Designing a minibinder for Cys-tRNA(Pro)/Cys-tRNA(Cys) deacylase

The surface this binder covers is a patchwork of strands, loops and helices, carrying both charged and nonpolar side chains. It belongs to Cys-tRNA(Pro)/Cys-tRNA(Cys) deacylase from Lactobacillaceae.

Target sequence: MAKKKKDKKTLPEQVLEKHGLAFEPLELNALDLTQEEIDAKMAELGIQESDIYKTLAVKGDKTGPLVAVVPLTERLDMKKLAAVSGNKKAHMLPLKELEDTTGYVHGANNPVGIWHNHGFPIYFARQAETAEFFVVSAGELGRSDKLNPADLAQLIQAPFADLTE

The starting binder has 74 residues and three helices: MTRAERRRERRRELEELAEIARAILEAEERGELELSEEDRYQLKAVVEFYEKPGPPSAYMAGFRALRRRLEELL

Here is the predicted structure of the unmutated complex.
Amino acid sequence: MAKKKKDKKTLPEQVLEKHGLAFEPLELNALDLTQEEIDAKMAELGIQESDIYKTLAVKGDKTGPLVAVVPLTERLDMKKLAAVSGNKKAHMLPLKELEDTTGYVHGANNPVGIWHNHGFPIYFARQAETAEFFVVSAGELGRSDKLNPADLAQLIQAPFADLTE
Amino acid sequence: MTRAERRRERRRELEELAEIARAILEAEERGELELSEEDRYQLKAVVEFYEKPGPPSAYMAGFRALRRRLEELL
Repeated sequence: MAKKKKDKKTLPEQVLEKHGLAFEPLELNALDLTQEEIDAKMAELGIQESDIYKTLAVKGDKTGPLVAVVPLTERLDMKKLAAVSGNKKAHMLPLKELEDTTGYVHGANNPVGIWHNHGFPIYFARQAETAEFFVVSAGELGRSDKLNPADLAQLIQAPFADLTE
Repeated sequence: MTRAERRRERRRELEELAEIARAILEAEERGELELSEEDRYQLKAVVEFYEKPGPPSAYMAGFRALRRRLEELL
């Protein structure tokens, strides 16, 4: 696995290493690359848009903060998430509360860091259960990690569930 | 293309997306369309990022998905 030349791992990456999970760091910096360059890089790495997963912070009426990890190309179904998490209703955590609640700005939310720092309940979309890999944020803007969803789900005790519309 | 030129080109693209997002949010406020909670959330995030220094690069693939969805609203 190639590491960034600077050898400064993000906190989520340090957690992955501590627990012995393999991951491949990816650096996708919108300000440094054109869309064509990003497309070429993804194609070279064999990464499709559907392999990229977003980490969404949600507030449940019973549980408080919780997290859903779903494909970027799909939309979170809030009713499905509420049902599987034991809530009657759930809503997106407001942007202004995000960093104070999760420790991450929008775009840098990630399941590893949130689990490690807060232990909020985390749910993975069912699509990830049979995937060889997914790509999630590494906890810093422009940085992502490619890793095995089943291995991560086992570490952080994240169930796979039907979460998308 | 130089690094500086790439950043300026990408910055223009992001500014254009923010203008479209703002227009869509305003159209919803006028009752001209209805947005899902997640789509409204993502559009607000795009607008907020352009109003602050250093828009996040982590949104590259998300911008493509959002752009596709915005095109569906037209």

Every structure and effect on binding here comes from computation, not experiment. Each mutant is made from the current lead, initially the starting binder, and compared with it. Residues are the binder's unless marked as the target's.

Is it bad news for binding to put arginine in place of Lys44, which grazes target Leu95, and alanine in place of Arg64, which forms a salt bridge with target Asp39 and rests against target Glu49? Neither good nor bad, by prediction, so the lead stays. Arg44 still grazes target Leu95 and Ala64 just reaches target Gln35, suggesting that this salt bridge is dispensable here.

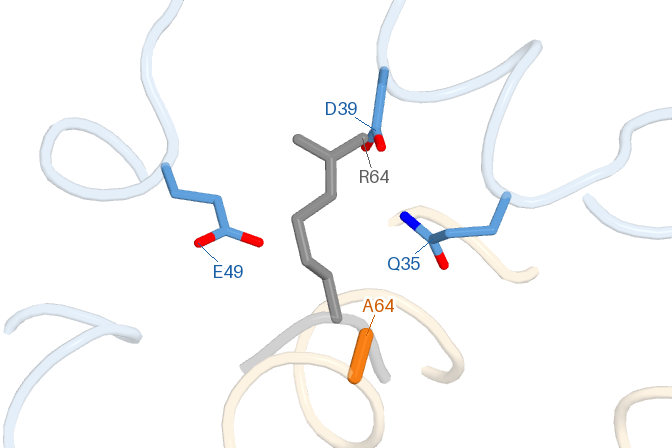
Alanine (orange) in place of Arg64 (gray), with target Gln35, Asp39 and Glu49 (blue). Here and below, any dashes link polar atoms that lie close in one sampled model; the description keeps to bonds found in a majority of the models.

Asp39, in the second helix, pairs with target Arg75, while Ser57, in the following loop, brushes target Ala30, Leu141 and Gly142. Is tryptophan in place of Asp39, with arginine in place of Ser57, an improvement or a regression? A predicted regression. No reliable pose emerges, and either the lost charge pair or the added bulk could be responsible.

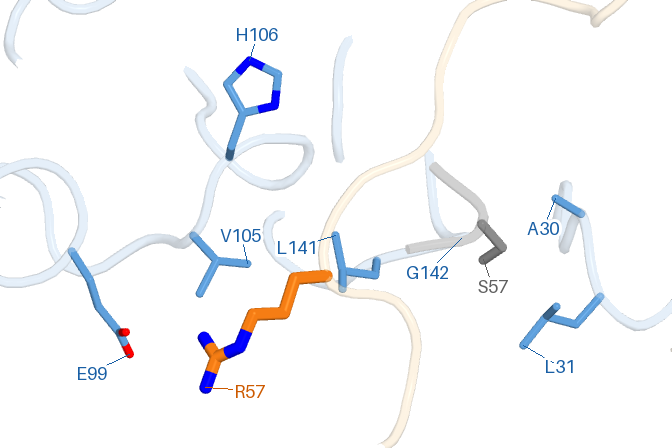
Arginine in place of Ser57, overlaid on the earlier pose near target Ala30, Leu141 and Gly142.

Is weaker binding expected with valine in place of Tyr41, which lies against target Met92, Leu95 and His106? Yes, weaker binding is predicted. The mutant's placement is uncertain, but valine is probably too short to cover the same surface from the second helix.

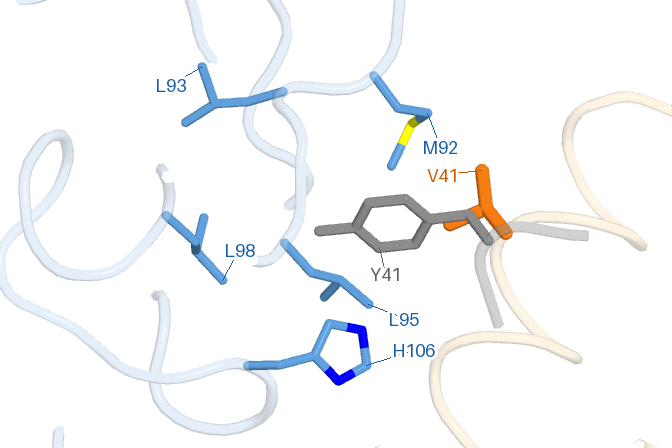
Valine in place of Tyr41, overlaid on the earlier pose beside target Met92, Leu95 and His106.

In the loop, Pro56 skims target Leu141 and Gly62 skims target Leu72. What do serine in place of Pro56 and leucine in place of Gly62 do to complex formation? They are predicted to leave it about the same, and neither is kept. Ser56 grazes target Leu31 and Leu62 still only skims target Leu72, so both seem peripheral.

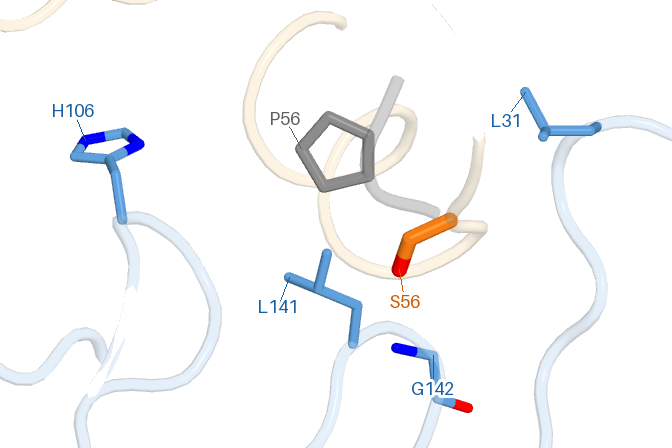
Serine in place of Pro56, near target Leu31 and Leu141.

Arg7 forms a salt bridge with target Asp32, while Glu37 lies against target His91 and Met92 and hydrogen-bonds to the latter's backbone. Would a mutant with asparagine in place of Arg7 and lysine in place of Glu37 be preferred? No, the current lead is predicted to bind better. There is no dependable pose, though lysine's inability to accept a hydrogen bond as glutamate does may contribute.

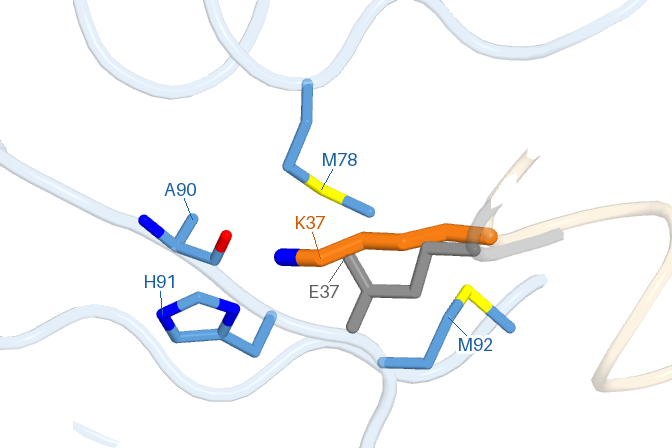
Lysine in place of Glu37, overlaid on the earlier pose by target His91 and Met92.

Is it bad news to put leucine in place of that same Glu37, and leucine in place of Ala58, which lightly touches target Gly107, Leu141 and Gly142? Yes, predicted binding weakens. With no trustworthy pose, the loss of a polar contact and crowding in the loop both remain possible causes.

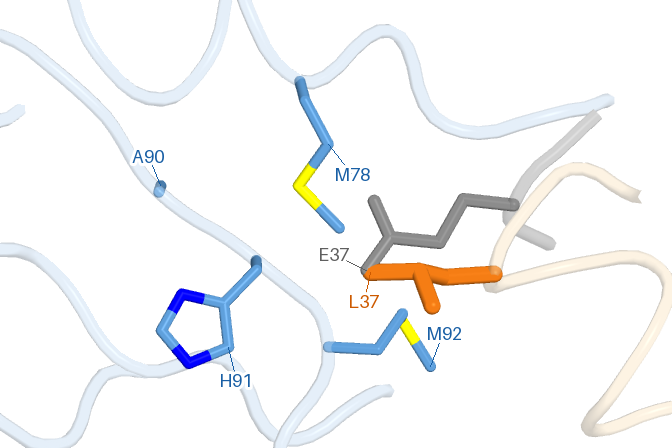
Leucine in place of Glu37, with target Met78, Ala90, His91 and Met92.

Is weaker binding expected with serine in place of Arg7, a first-helix partner of target Asp32? No, comparable binding is predicted, and the lead is unchanged. Ser7 makes no lasting contact, while Arg64 gains one with target Gln35. Arg7 appears expendable, which casts suspicion on Lys37 in the earlier pair.

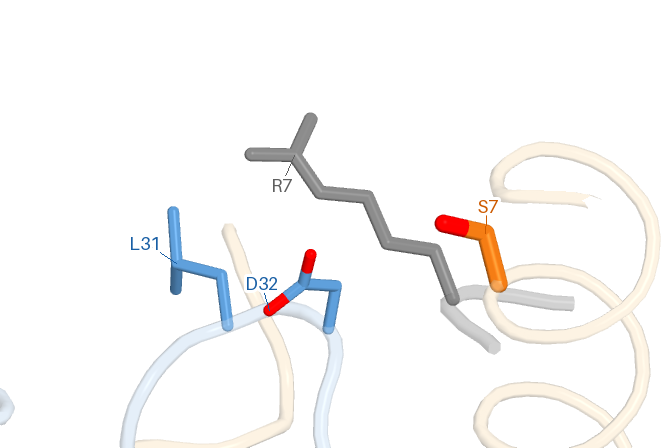
Serine in place of Arg7, near target Leu31 and Asp32.

How does proline in place of Met60, a loop residue resting on target Ala30, affect complex formation? It is predicted to favour it strongly, and this mutant becomes the current lead. Pro60 only brushes target Asn29, but Arg3 settles against target Asp32, and Arg10 meets target Thr34 and hydrogen-bonds to the backbone of target Leu33. Tyr41 loses its packing against target His106. Proline may restrict the loop in a way that seats the first helix better.

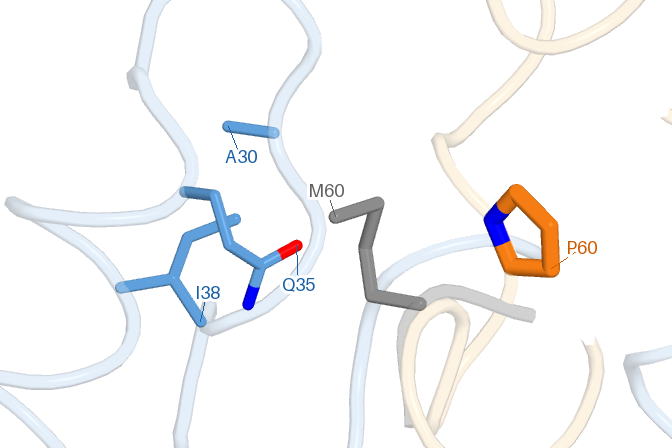
Proline in place of Met60, with target Ala30, Gln35 and Ile38.

Glu37 now hydrogen-bonds to both target His91 and Met92, and Arg69 sits against the like-charged target Arg75. Would valine in place of Glu37, with aspartate in place of Arg69, be preferred? No, the current lead is predicted to bind far better. The mutant has no convincing pose. Any relief of repulsion may be outweighed by the loss of glutamate's hydrogen bonds, but the two mutations cannot be separated.

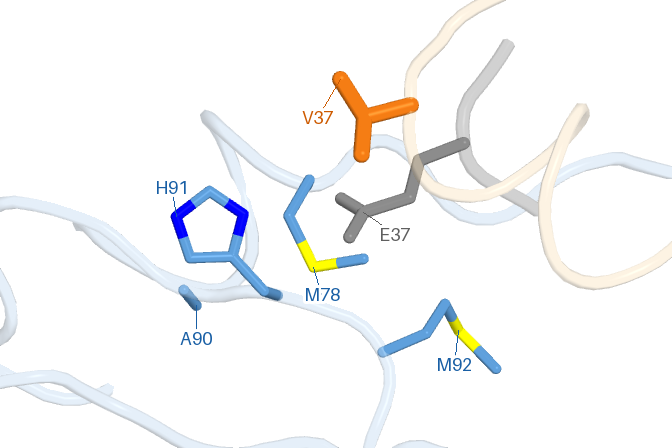
Valine in place of Glu37, overlaid on the earlier pose by target His91 and Met92.

Is phenylalanine in place of Ala45, which nestles against target Leu95 and His106, bad news? Yes, modelled binding is weaker. The ring touches the same residues and Tyr41 gains contacts, but Glu37 loses its bond to target His91 and Arg10 leaves target Thr34 and Gln35. The extra bulk probably shifts the binder.

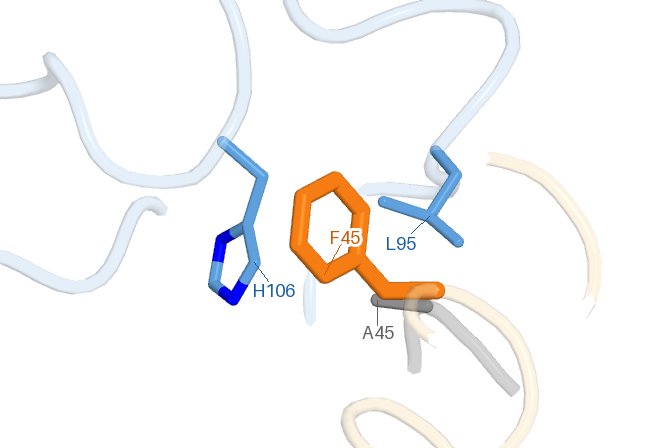
Phenylalanine in place of Ala45, beside target Leu95 and His106.

Is glutamate in place of Ser57, which now grazes target Leu31, an improvement or a regression? A predicted regression. Glu57 lies against target Leu141, but Glu37 loses its bond to target His91 and Phe49 parts from target His106. A longer, charged side chain may fit only at a cost elsewhere.

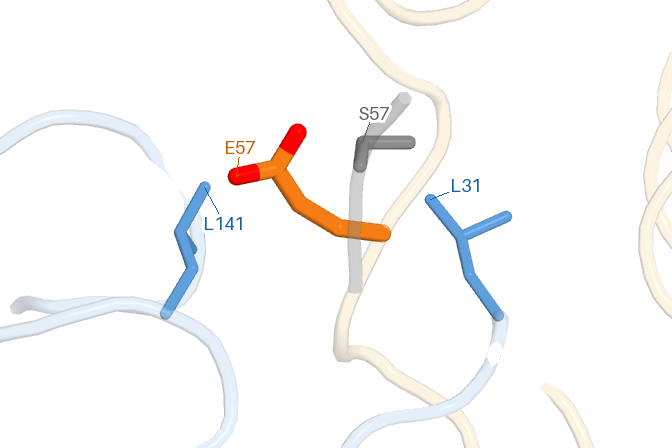
Glutamate in place of Ser57, with target Leu31 and Leu141.

In the loop, Ala58 rests on target Leu141, and Ala61 just reaches target Asn29, Ile52 and Leu72. Is weaker binding expected with tyrosine in place of Ala58 and phenylalanine in place of Ala61? No, far better binding is predicted, and both join the current lead. Tyr58 touches target His106 and Leu141. Phe61 nestles among target Leu26, Leu28, Met42, Ile52, Val135 and Ser144, and its backbone hydrogen-bonds to target Gln35. Filling this largely hydrophobic pocket plausibly helps, although this mutant isolates neither mutation.

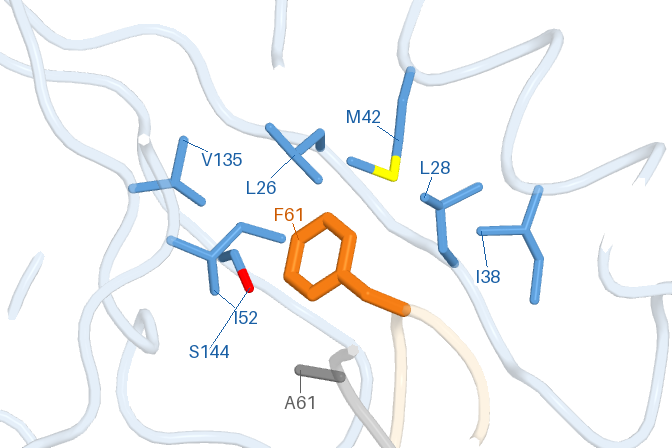
Phenylalanine in place of Ala61, among target Leu26, Leu28, Met42, Ile52 and Val135.

What happens to complex formation with glutamine in place of Leu73, a third-helix residue that scarcely reaches target Arg75? It is predicted to be strongly disfavoured. Gln73 has no stable target contact, and Glu37, Pro60 and Phe61 lose some of theirs. The local contacts do not explain so large an effect; perhaps leucine supports the binder's own fold.

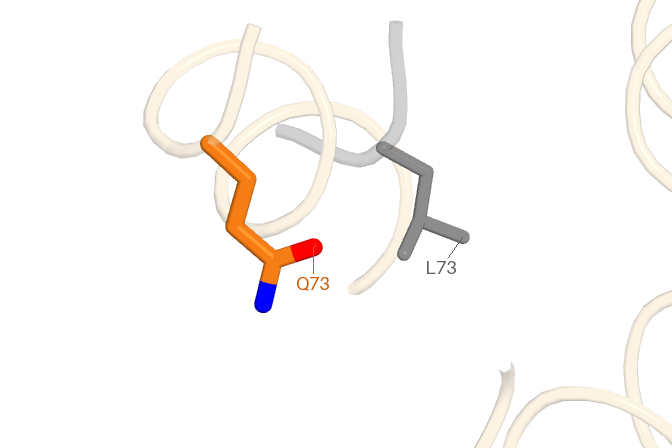
Glutamine in place of Leu73, with the earlier binder overlaid on the new pose.

Would aspartate in place of Glu37, the hydrogen-bond partner of target His91 and Met92, be preferred? No, the current lead is predicted to bind better. Asp37 keeps the packing and the bond to the backbone of target Met92, but loses the bond to target His91. Since the charge is unchanged, reach seems to matter.

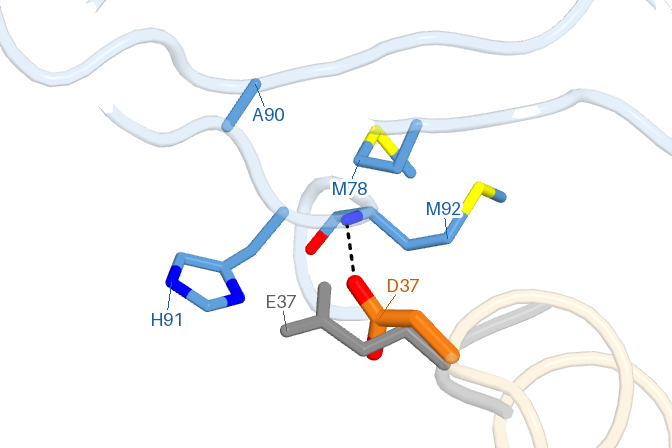
Aspartate in place of Glu37, beside target His91 and Met92.

In the current lead, Ser57 brushes target Asn29, Ala30, Leu141 and Gly142. Is glutamate in place of Ser57 bad news in this setting? Yes, predicted binding is far weaker. Glu57 merely skims target Asn29 and Leu31, while Pro60 leaves target Gly142 and Glu38 leaves target Leu56. The larger side chain again appears to disturb the fit.

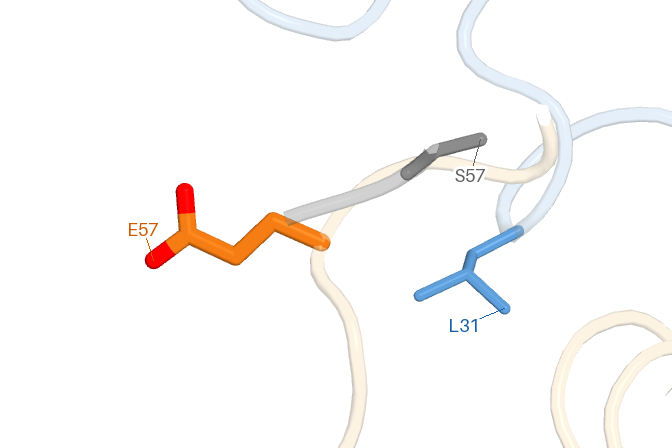
Glutamate in place of Ser57 near target Leu31, with the earlier binder overlaid on the new pose.

Ala45 rests on target His106, and the backbone of Phe63 hydrogen-bonds to target Gln35. Is asparagine in place of Ala45, with lysine in place of Phe63, an improvement or a regression? A large predicted regression. Asn45 touches target Leu95 instead, and Lys63 only grazes target Leu33 and Gln35. Arg10 takes over from Arg3 and Arg7 in pairing with target Asp32. Crowding at position 45 or an unsettled third helix could be responsible.

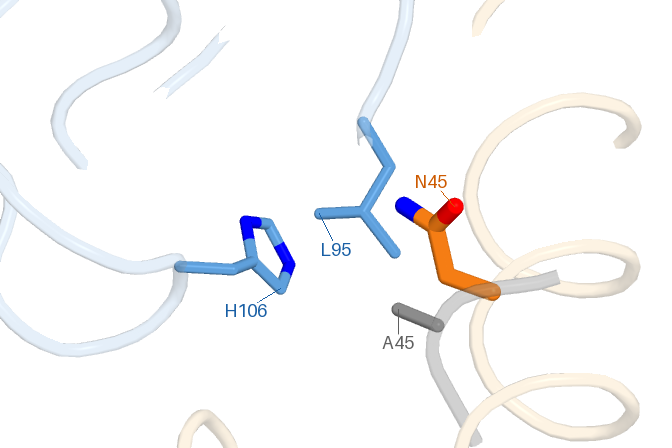
Asparagine in place of Ala45, with target Leu95 and His106.

Is weaker binding expected with proline in place of Tyr58, which lies against target His106 and Leu141? No, better binding is predicted, and this becomes the current lead. Pro58 keeps the contact with target His106, and Ser57 settles onto target Leu31. The aromatic ring appears unnecessary, and another proline may help hold the loop in shape.

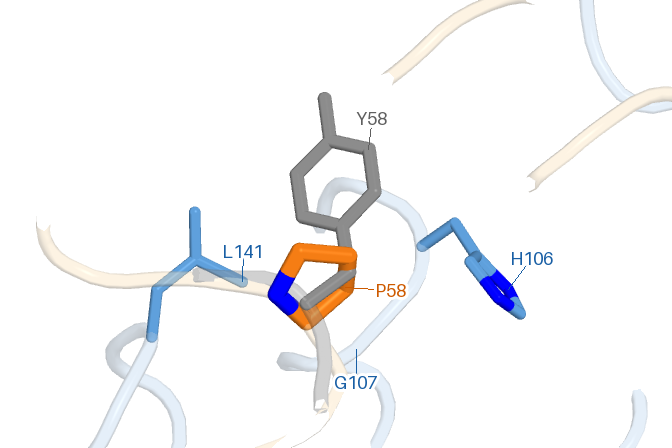
Proline in place of Tyr58, near target His106, Gly107 and Leu141.

With Ser57 on target Leu31 and Phe61 in the hydrophobic pocket, how do phenylalanine in place of Ser57 and glycine in place of Phe61 affect complex formation? It is predicted to be strongly disfavoured. Phe57 finds no steady partner, and Gly61 only brushes target Leu72. The emptied pocket is a likely cause, though bulk at position 57 may contribute.

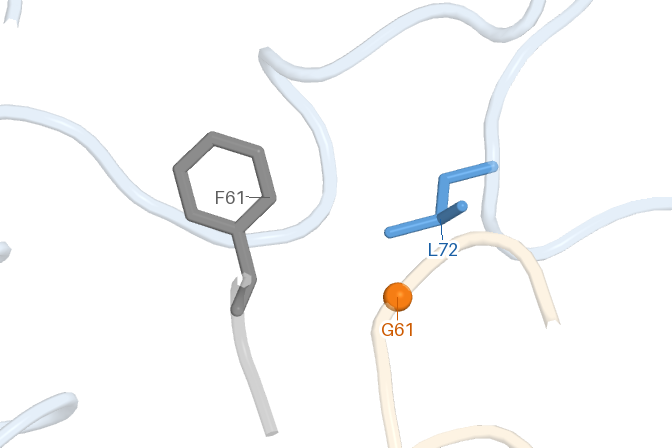
Glycine in place of Phe61 near target Leu72, with the earlier binder overlaid on the new pose.

The best design overall carries proline in place of Ala58, proline in place of Met60 and phenylalanine in place of Ala61. Its interface is modelled with confidence, and it is predicted to bind far better than the starting binder.

Final sequence: MTRAERRRERRRELEELAEIARAILEAEERGELELSEEDRYQLKAVVEFYEKPGPPSPYPFGFRALRRRLEELL

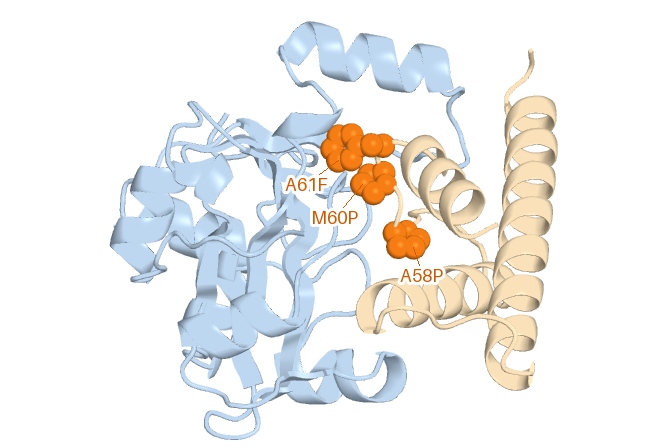
The final complex, with the target pale blue, the binder pale orange and the side chains that differ from the start as orange spheres.

What does this target want from a binder? The predictions favour a loop with prolines at 58 and 60 and a large hydrophobic side chain at 61, filling the pocket around target Leu28, Met42 and Ile52. On the second helix they favour glutamate at 37, long enough to bond to both target His91 and Met92, tyrosine at 41 against target Met92, Leu95 and His106, and a small residue at 45. Glu38 and Asp39 complement target Lys54 and Arg75, though neither is tested alone, while the salt bridges of Arg7 and Arg64 seem less important. The predictions argue against shortening or removing the acid at 37, enlarging Ala45 or Ser57, and replacing Leu73 with a polar residue, even though it hardly meets the target.